The target is a carbohydrate-binding module family 13 protein from Hydnum rufescens UP504, and the sequence used here may be a single domain of it.

Target sequence: MTLEFGLSYTIINVKSGTALDLDDNNNKYVVGFPIDGNTNQQWILEDAGDGFVRIKNLNGVGKYLCIDGNAKDGAPAICSAHQQTWRIIPESGDPDHLRISFSGINWVIDLANGQSAPDTYVQIWESQGSADNQVWIFKHLKV

The site is a patch of strands and loops that mixes hydrophobic, polar and charged residues. An 87-residue minibinder faces it with several strands and its N-terminal loop.

Starting binder: RRYELVLKIKITSETPEEYLEELKKILEKLGLKIFERVEEIDIGNFKIRFMSAKTGDGRLYLLNVIYDKEEKTAEIYIFEKPKKEEQ

In silico complex, binder last:
Amino acid sequence: MTLEFGLSYTIINVKSGTALDLDDNNNKYVVGFPIDGNTNQQWILEDAGDGFVRIKNLNGVGKYLCIDGNAKDGAPAICSAHQQTWRIIPESGDPDHLRISFSGINWVIDLANGQSAPDTYVQIWESQGSADNQVWIFKHLKV
Amino acid sequence: RRYELVLKIKITSETPEEYLEELKKILEKLGLKIFERVEEIDIGNFKIRFMSAKTGDGRLYLLNVIYDKEEKTAEIYIFEKPKKEEQ
């Protein structure tokens, strides 16, 4: 329910049951992957002011969730040194279900087609109210 | 990675508990015995369970079981610690 800065989270997709994962084969692209307890699936929130956050991967020094290229449907989610800001938006009626909005505008972190397969790519996509592949739960897991 | 994916198993299960007996039999054939239940979460249509399992010589494996309440299937991902762990 309440998210804390400085605490590490596993970020789990509601449609697939898999986690937001910095692919350690390339250390760049963010994918969906079954929860495995590795640090590349641990994310730390930092306060960026005005209700925005930076989302840092625990496994990389100075690696933040951002996108590759311009904001558009299908822009790949990556980790890089760029300190991209996001707004965490609770779903109406279920405050534990969250969308991760690019700079607070109408593109959100999206698991491609909601697939549960390991290494399913993650992107931003226009927010769609019925699309639960755009909905995530932040959990402090010890696995 | 601390653990690497080594096996995926899919079991049809009418309830979130029914698959456990079949899973134990499969693990036994692999030389693994369930050691400890670690964590459980409910998310959307899923009940997700984390368990550990051991070989007779003490090697540890992590099991992530994703039970889909609509499909009535358990997908079990089995992870082992990498053999060339350097740090």

Nothing here has been measured: the structures are predictions, and every verdict on binding is inferred from them. Each round makes one swap in the incumbent, the best binder so far.

Round 1: What does N64->H do on the binder's fourth strand?

Result: It is predicted to weaken binding sharply. N64 hydrogen-bonds to the backbone of target I35, whereas the histidine variant cannot be placed reliably on the target. The ring may be too bulky for this spot. The starting design remains the incumbent.

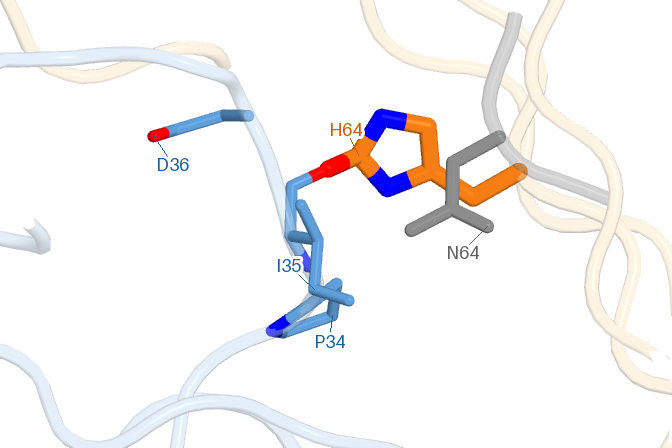
N64->H beside target P34, I35 and D36, with the old side chain gray, the new one orange and target residues blue. Throughout, dashed lines are the polar contacts of just the one model drawn; some don't hold up in repeat predictions, and the text doesn't count them.

Round 2: How does I41->Q fare on the second strand?

Result: Predicted binding weakens, and the swap is dropped. Both side chains rest against target L141, but a polar amide is probably a poorer partner for leucine. Binder Y3 also loses its backbone hydrogen bond to target N38, and binder I43 its contact with target V14.

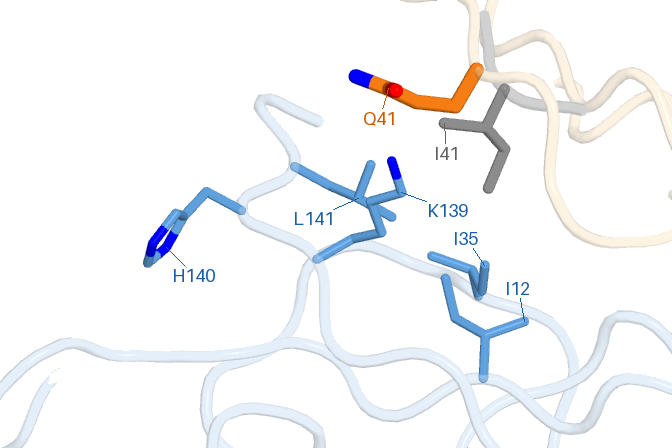
I41->Q with target I12, I35, K139, H140 and L141.

Round 3: What about I43->V, further along that strand?

Result: The swap is predicted to strengthen binding, and it joins the incumbent. Valine meets target I12, V14 and I137 just as isoleucine does, while binder F50 gains contact with target L141. A slightly smaller hydrophobic side chain may let the neighbouring strands settle more snugly.

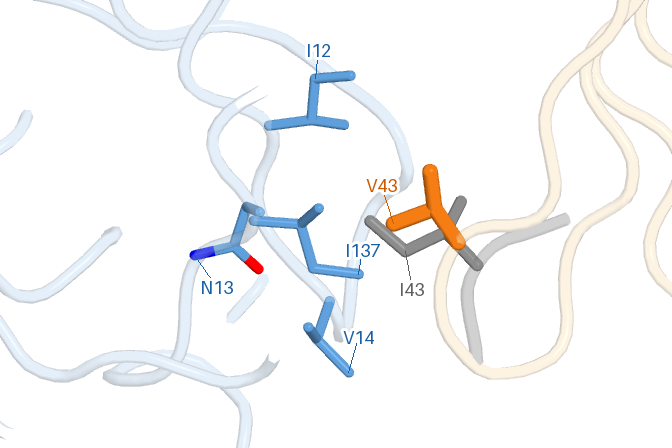
I43->V among target I12, N13, V14 and I137.

Round 4: What happens with G44->I in the adjoining loop?

Result: Binding is predicted to weaken greatly, so glycine stays. G44 only grazes target V14, H97 and I137, and with isoleucine no dependable complex emerges. Glycine allows backbone angles that branched residues resist, so the loop may need that freedom, or may simply lack room for a side chain.

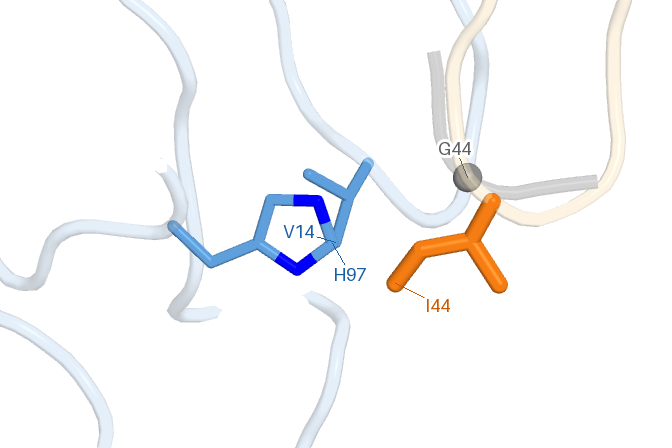
G44->I near target V14 and H97.

Round 5: How does the binder respond to V43->W?

Result: A large weakening of binding is predicted, and valine is kept. V43 nestles against target I12, V14 and I137, but the tryptophan variant's position on the target is uncertain. With valine ahead of isoleucine and tryptophan far behind, space in this hydrophobic patch appears limited.

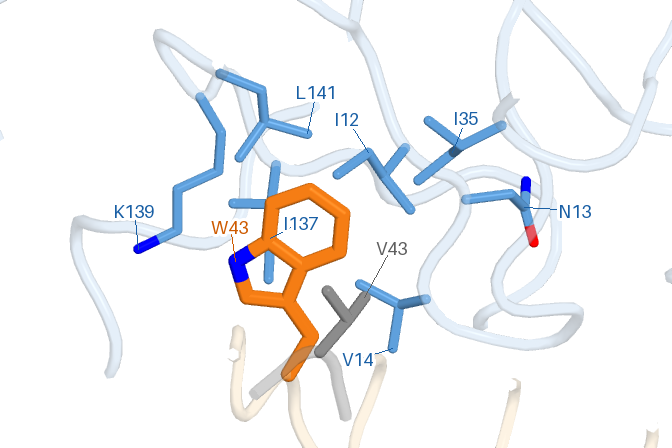
V43->W, with the variant laid onto the earlier design's pose, amid target residues including I12, V14 and I137.

Round 6: What is the effect of D42->T on the second strand?

Result: It is predicted to weaken binding and is set aside. The swap removes a negative charge, but aspartate and threonine alike merely brush target I137. The contacts do not explain the loss.

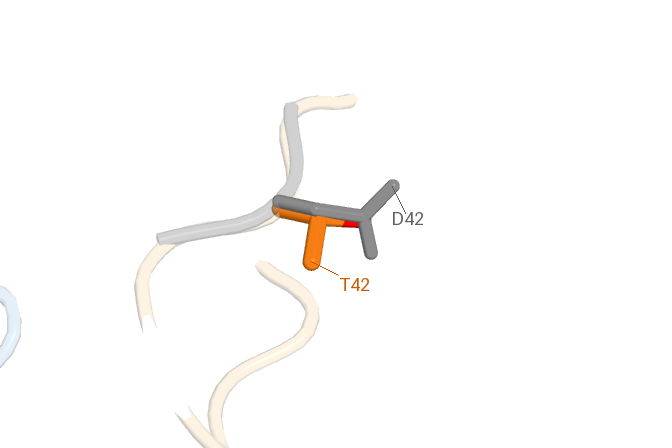
D42->T, with no target residue near enough to be drawn.

Round 7: What does I48->V do on the third strand?

Result: Modelled binding weakens, so isoleucine remains. I48 lies against target G17, while valine only skims target G17 and I35, and binder F50 loses touch with target L141. Since glycine offers no side chain, the binder probably has to supply the reach. The same trim that helps at position 43 costs contact here.

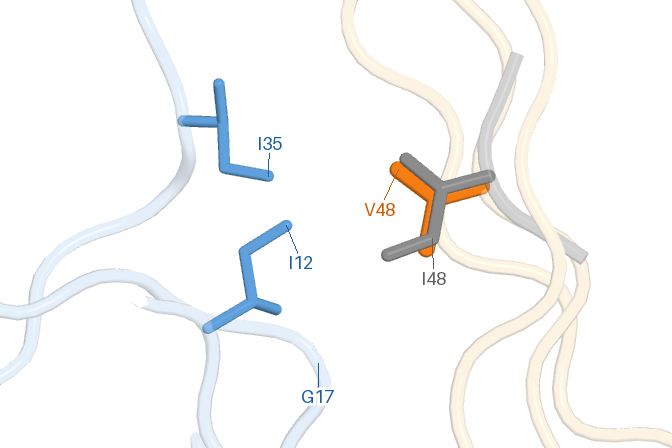
I48->V facing target I12, G17 and I35.

Round 8: How does Y77->H play out on the fifth strand?

Result: This swap is expected to weaken binding and is not kept. Either ring sits against target P34, but binder L62 loses its contact with target D36. Proline pairs well with aromatic faces, and the smaller, more polar histidine may cover it less effectively.

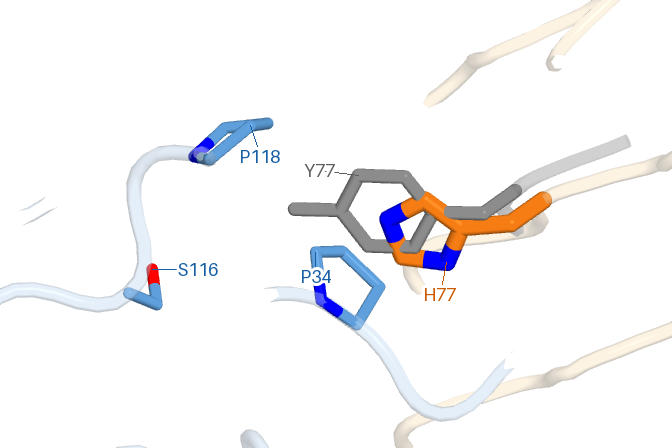
Y77->H with target P34, S116 and P118.

Round 9: And Y77->R, at the same position?

Result: Predicted binding weakens severely, leaving tyrosine in place. Arginine still touches target P34, yet binder R1 loses its backbone hydrogen bond to target D24, and binder F79 parts from target F33. Both replacements for Y77 disturb contacts elsewhere, suggesting that its broad ring helps set how the binder sits.

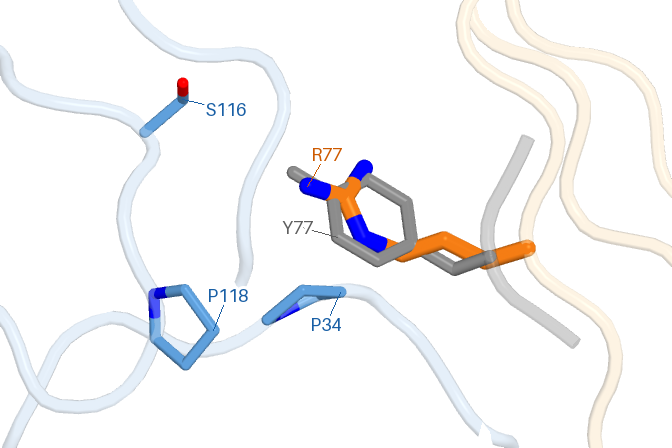
Y77->R alongside target P34, S116 and P118.

Round 10: What follows from R1->M at the binder's N-terminus?

Result: It is predicted to weaken binding substantially, so arginine stays. In the incumbent, R1 forms salt bridges with target D21 and D36, makes a backbone hydrogen bond to target D24, hydrogen-bonds to target N40, and leans on target D24 and F33. Methionine has only a glancing contact with target N38. An uncharged side chain is probably a poor match for this acidic patch, and a new salt bridge from binder R2 to target D24 does not make up the loss.

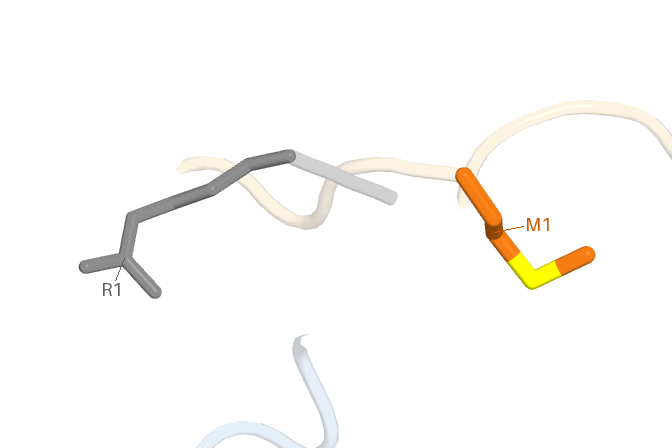
R1->M, with the old binder laid onto the new pose and no target residue close enough to be drawn.

Round 11: What does F79->H do on the fifth strand?

Result: Binding is expected to weaken markedly, and the incumbent stands. F79 presses against target F33 and D36, whereas the histidine variant yields no trustworthy arrangement. A nonpolar ring is likely the better companion for the target's phenylalanine.

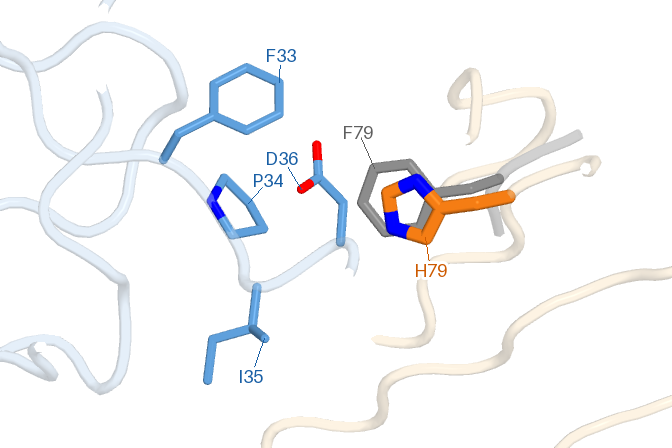
F79->H next to target F33, P34, I35 and D36.

Round 12: How does the third strand take I48->P?

Result: The prediction is a steep weakening of binding, and the swap is discarded. Isoleucine covers target G17, but with proline the binder has no reliable placement. Proline lacks both isoleucine's reach and the backbone NH used in strand pairing, so it may distort the sheet as well as fall short as valine does.

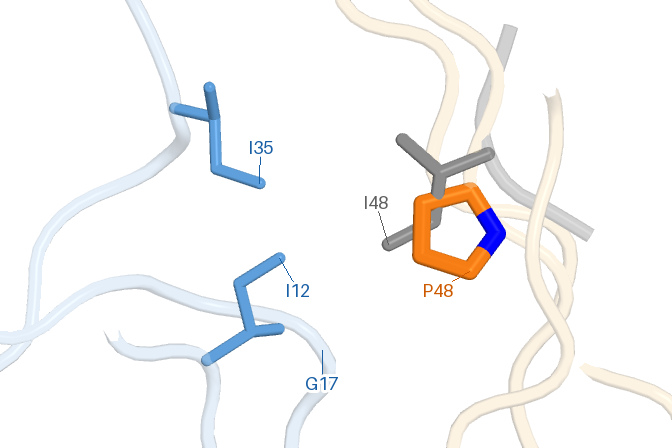
I48->P opposite target I12, G17 and I35.

Round 13: What comes of I66->Q on the fourth strand?

Result: It is predicted to strengthen binding, and the incumbent now carries Q66 along with V43. Isoleucine hardly reaches target S16 and G17. Glutamine hydrogen-bonds to the backbone of target S16 and settles against target G17. Its longer, polar side chain seems well suited to the exposed backbone there.

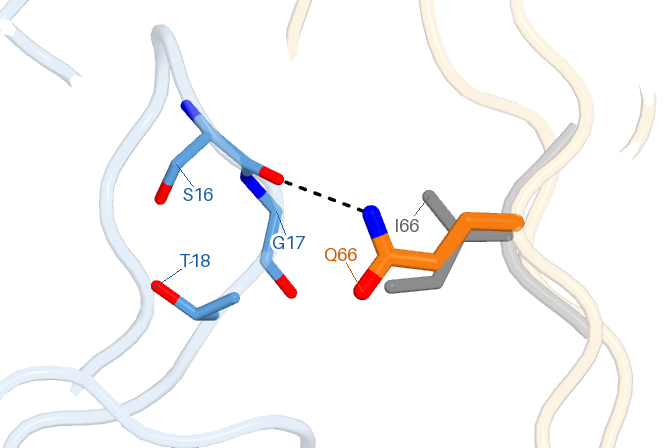
I66->Q beside target S16, G17 and T18.

Round 14: What about L62->H on the same strand?

Result: Computed binding weakens, so leucine is retained. Histidine keeps leucine's contact with target D36, but binder V38 comes away from target V143. The ring may shift the fit, though the local contacts offer no clear cause.

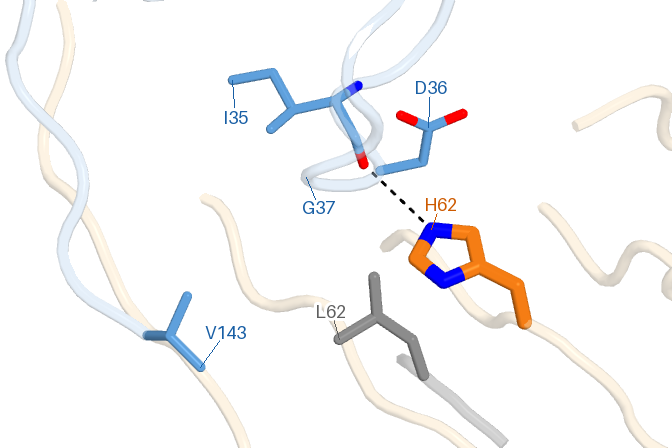
L62->H with target I35, D36, G37 and V143.

Round 15: How does N64->H fare now that V43 and Q66 are present?

Result: Again it is predicted to weaken binding sharply, and it is rejected. This time histidine keeps asparagine's hydrogen bond to the backbone of target I35 and adds contact with target P34 and I35. However, binder F50 separates from target L141, and binder F79 from target F33. The ring may gain its own contacts by prying other parts of the interface apart.

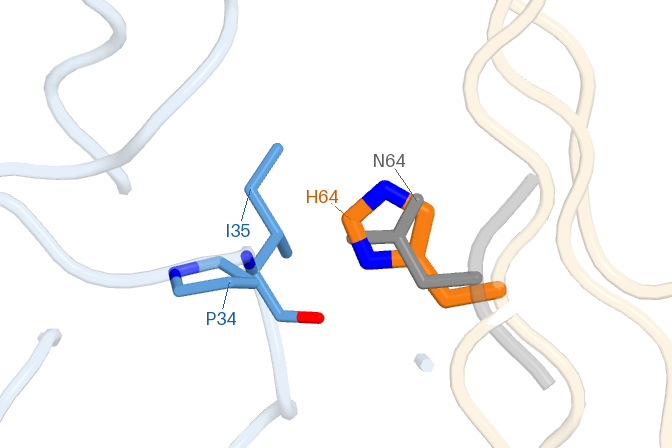
N64->H next to target P34 and I35.

Round 16: What does N64->M do there?

Result: It is predicted to weaken binding, so asparagine stays. Methionine touches target P34, but the hydrogen bond to target I35 is gone. Binder R1, I48 and L62 lose packing with target D24, G17 and D36 respectively, although binder R2 gains a salt bridge to target D24 and contact with target D24 and N38. Taken with histidine, this suggests that position 64 needs compactness as well as hydrogen bonding.

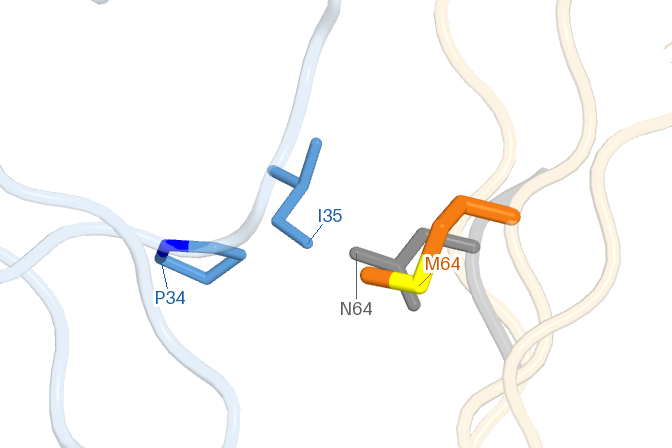
N64->M near target P34 and I35.

The best design overall carries I43->V + I66->Q, which together are predicted to strengthen binding greatly over the start.

Final binder: RRYELVLKIKITSETPEEYLEELKKILEKLGLKIFERVEEIDVGNFKIRFMSAKTGDGRLYLLNVQYDKEEKTAEIYIFEKPKKEEQ

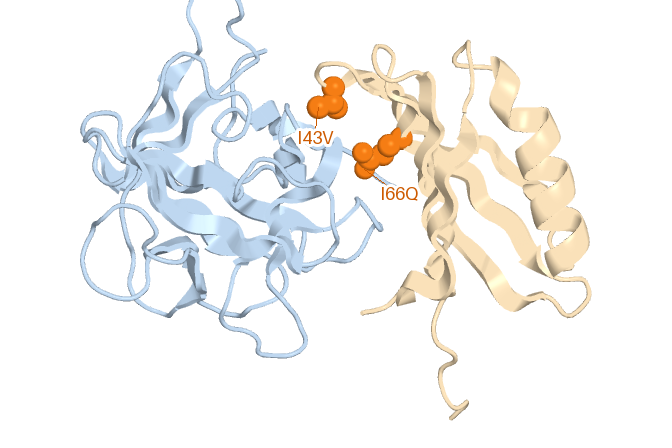
The whole final complex, with the target pale blue, the binder pale orange and the side chains changed by I43->V + I66->Q as orange spheres.

What does this target want from a binder?

The predictions favor hydrophobic side chains sized to the surface they meet. On the binder, that means a small V43 against target I12 and I137, the longer I48 over target G17, and a nonpolar I41 on target L141. They also favor L62 beside target D36, and the aromatic rings of Y77 on target P34 and F79 on target F33. Binder F46 covers target K15 to G17 and binder F50 meets target I35, L141 and V143, though neither is tested by a swap.

Among polar residues, the predictions favor a positive R1 at the acidic patch around target D21 and D24, and amides that bond to the target's backbone: a compact N64 for target I35 and a longer Q66 for target S16. They disfavor added bulk at binder positions 43, 44 and 64, valine or proline at 48, threonine at 42, methionine at 1, and the polar or charged replacements tried at 41, 62, 77 and 79.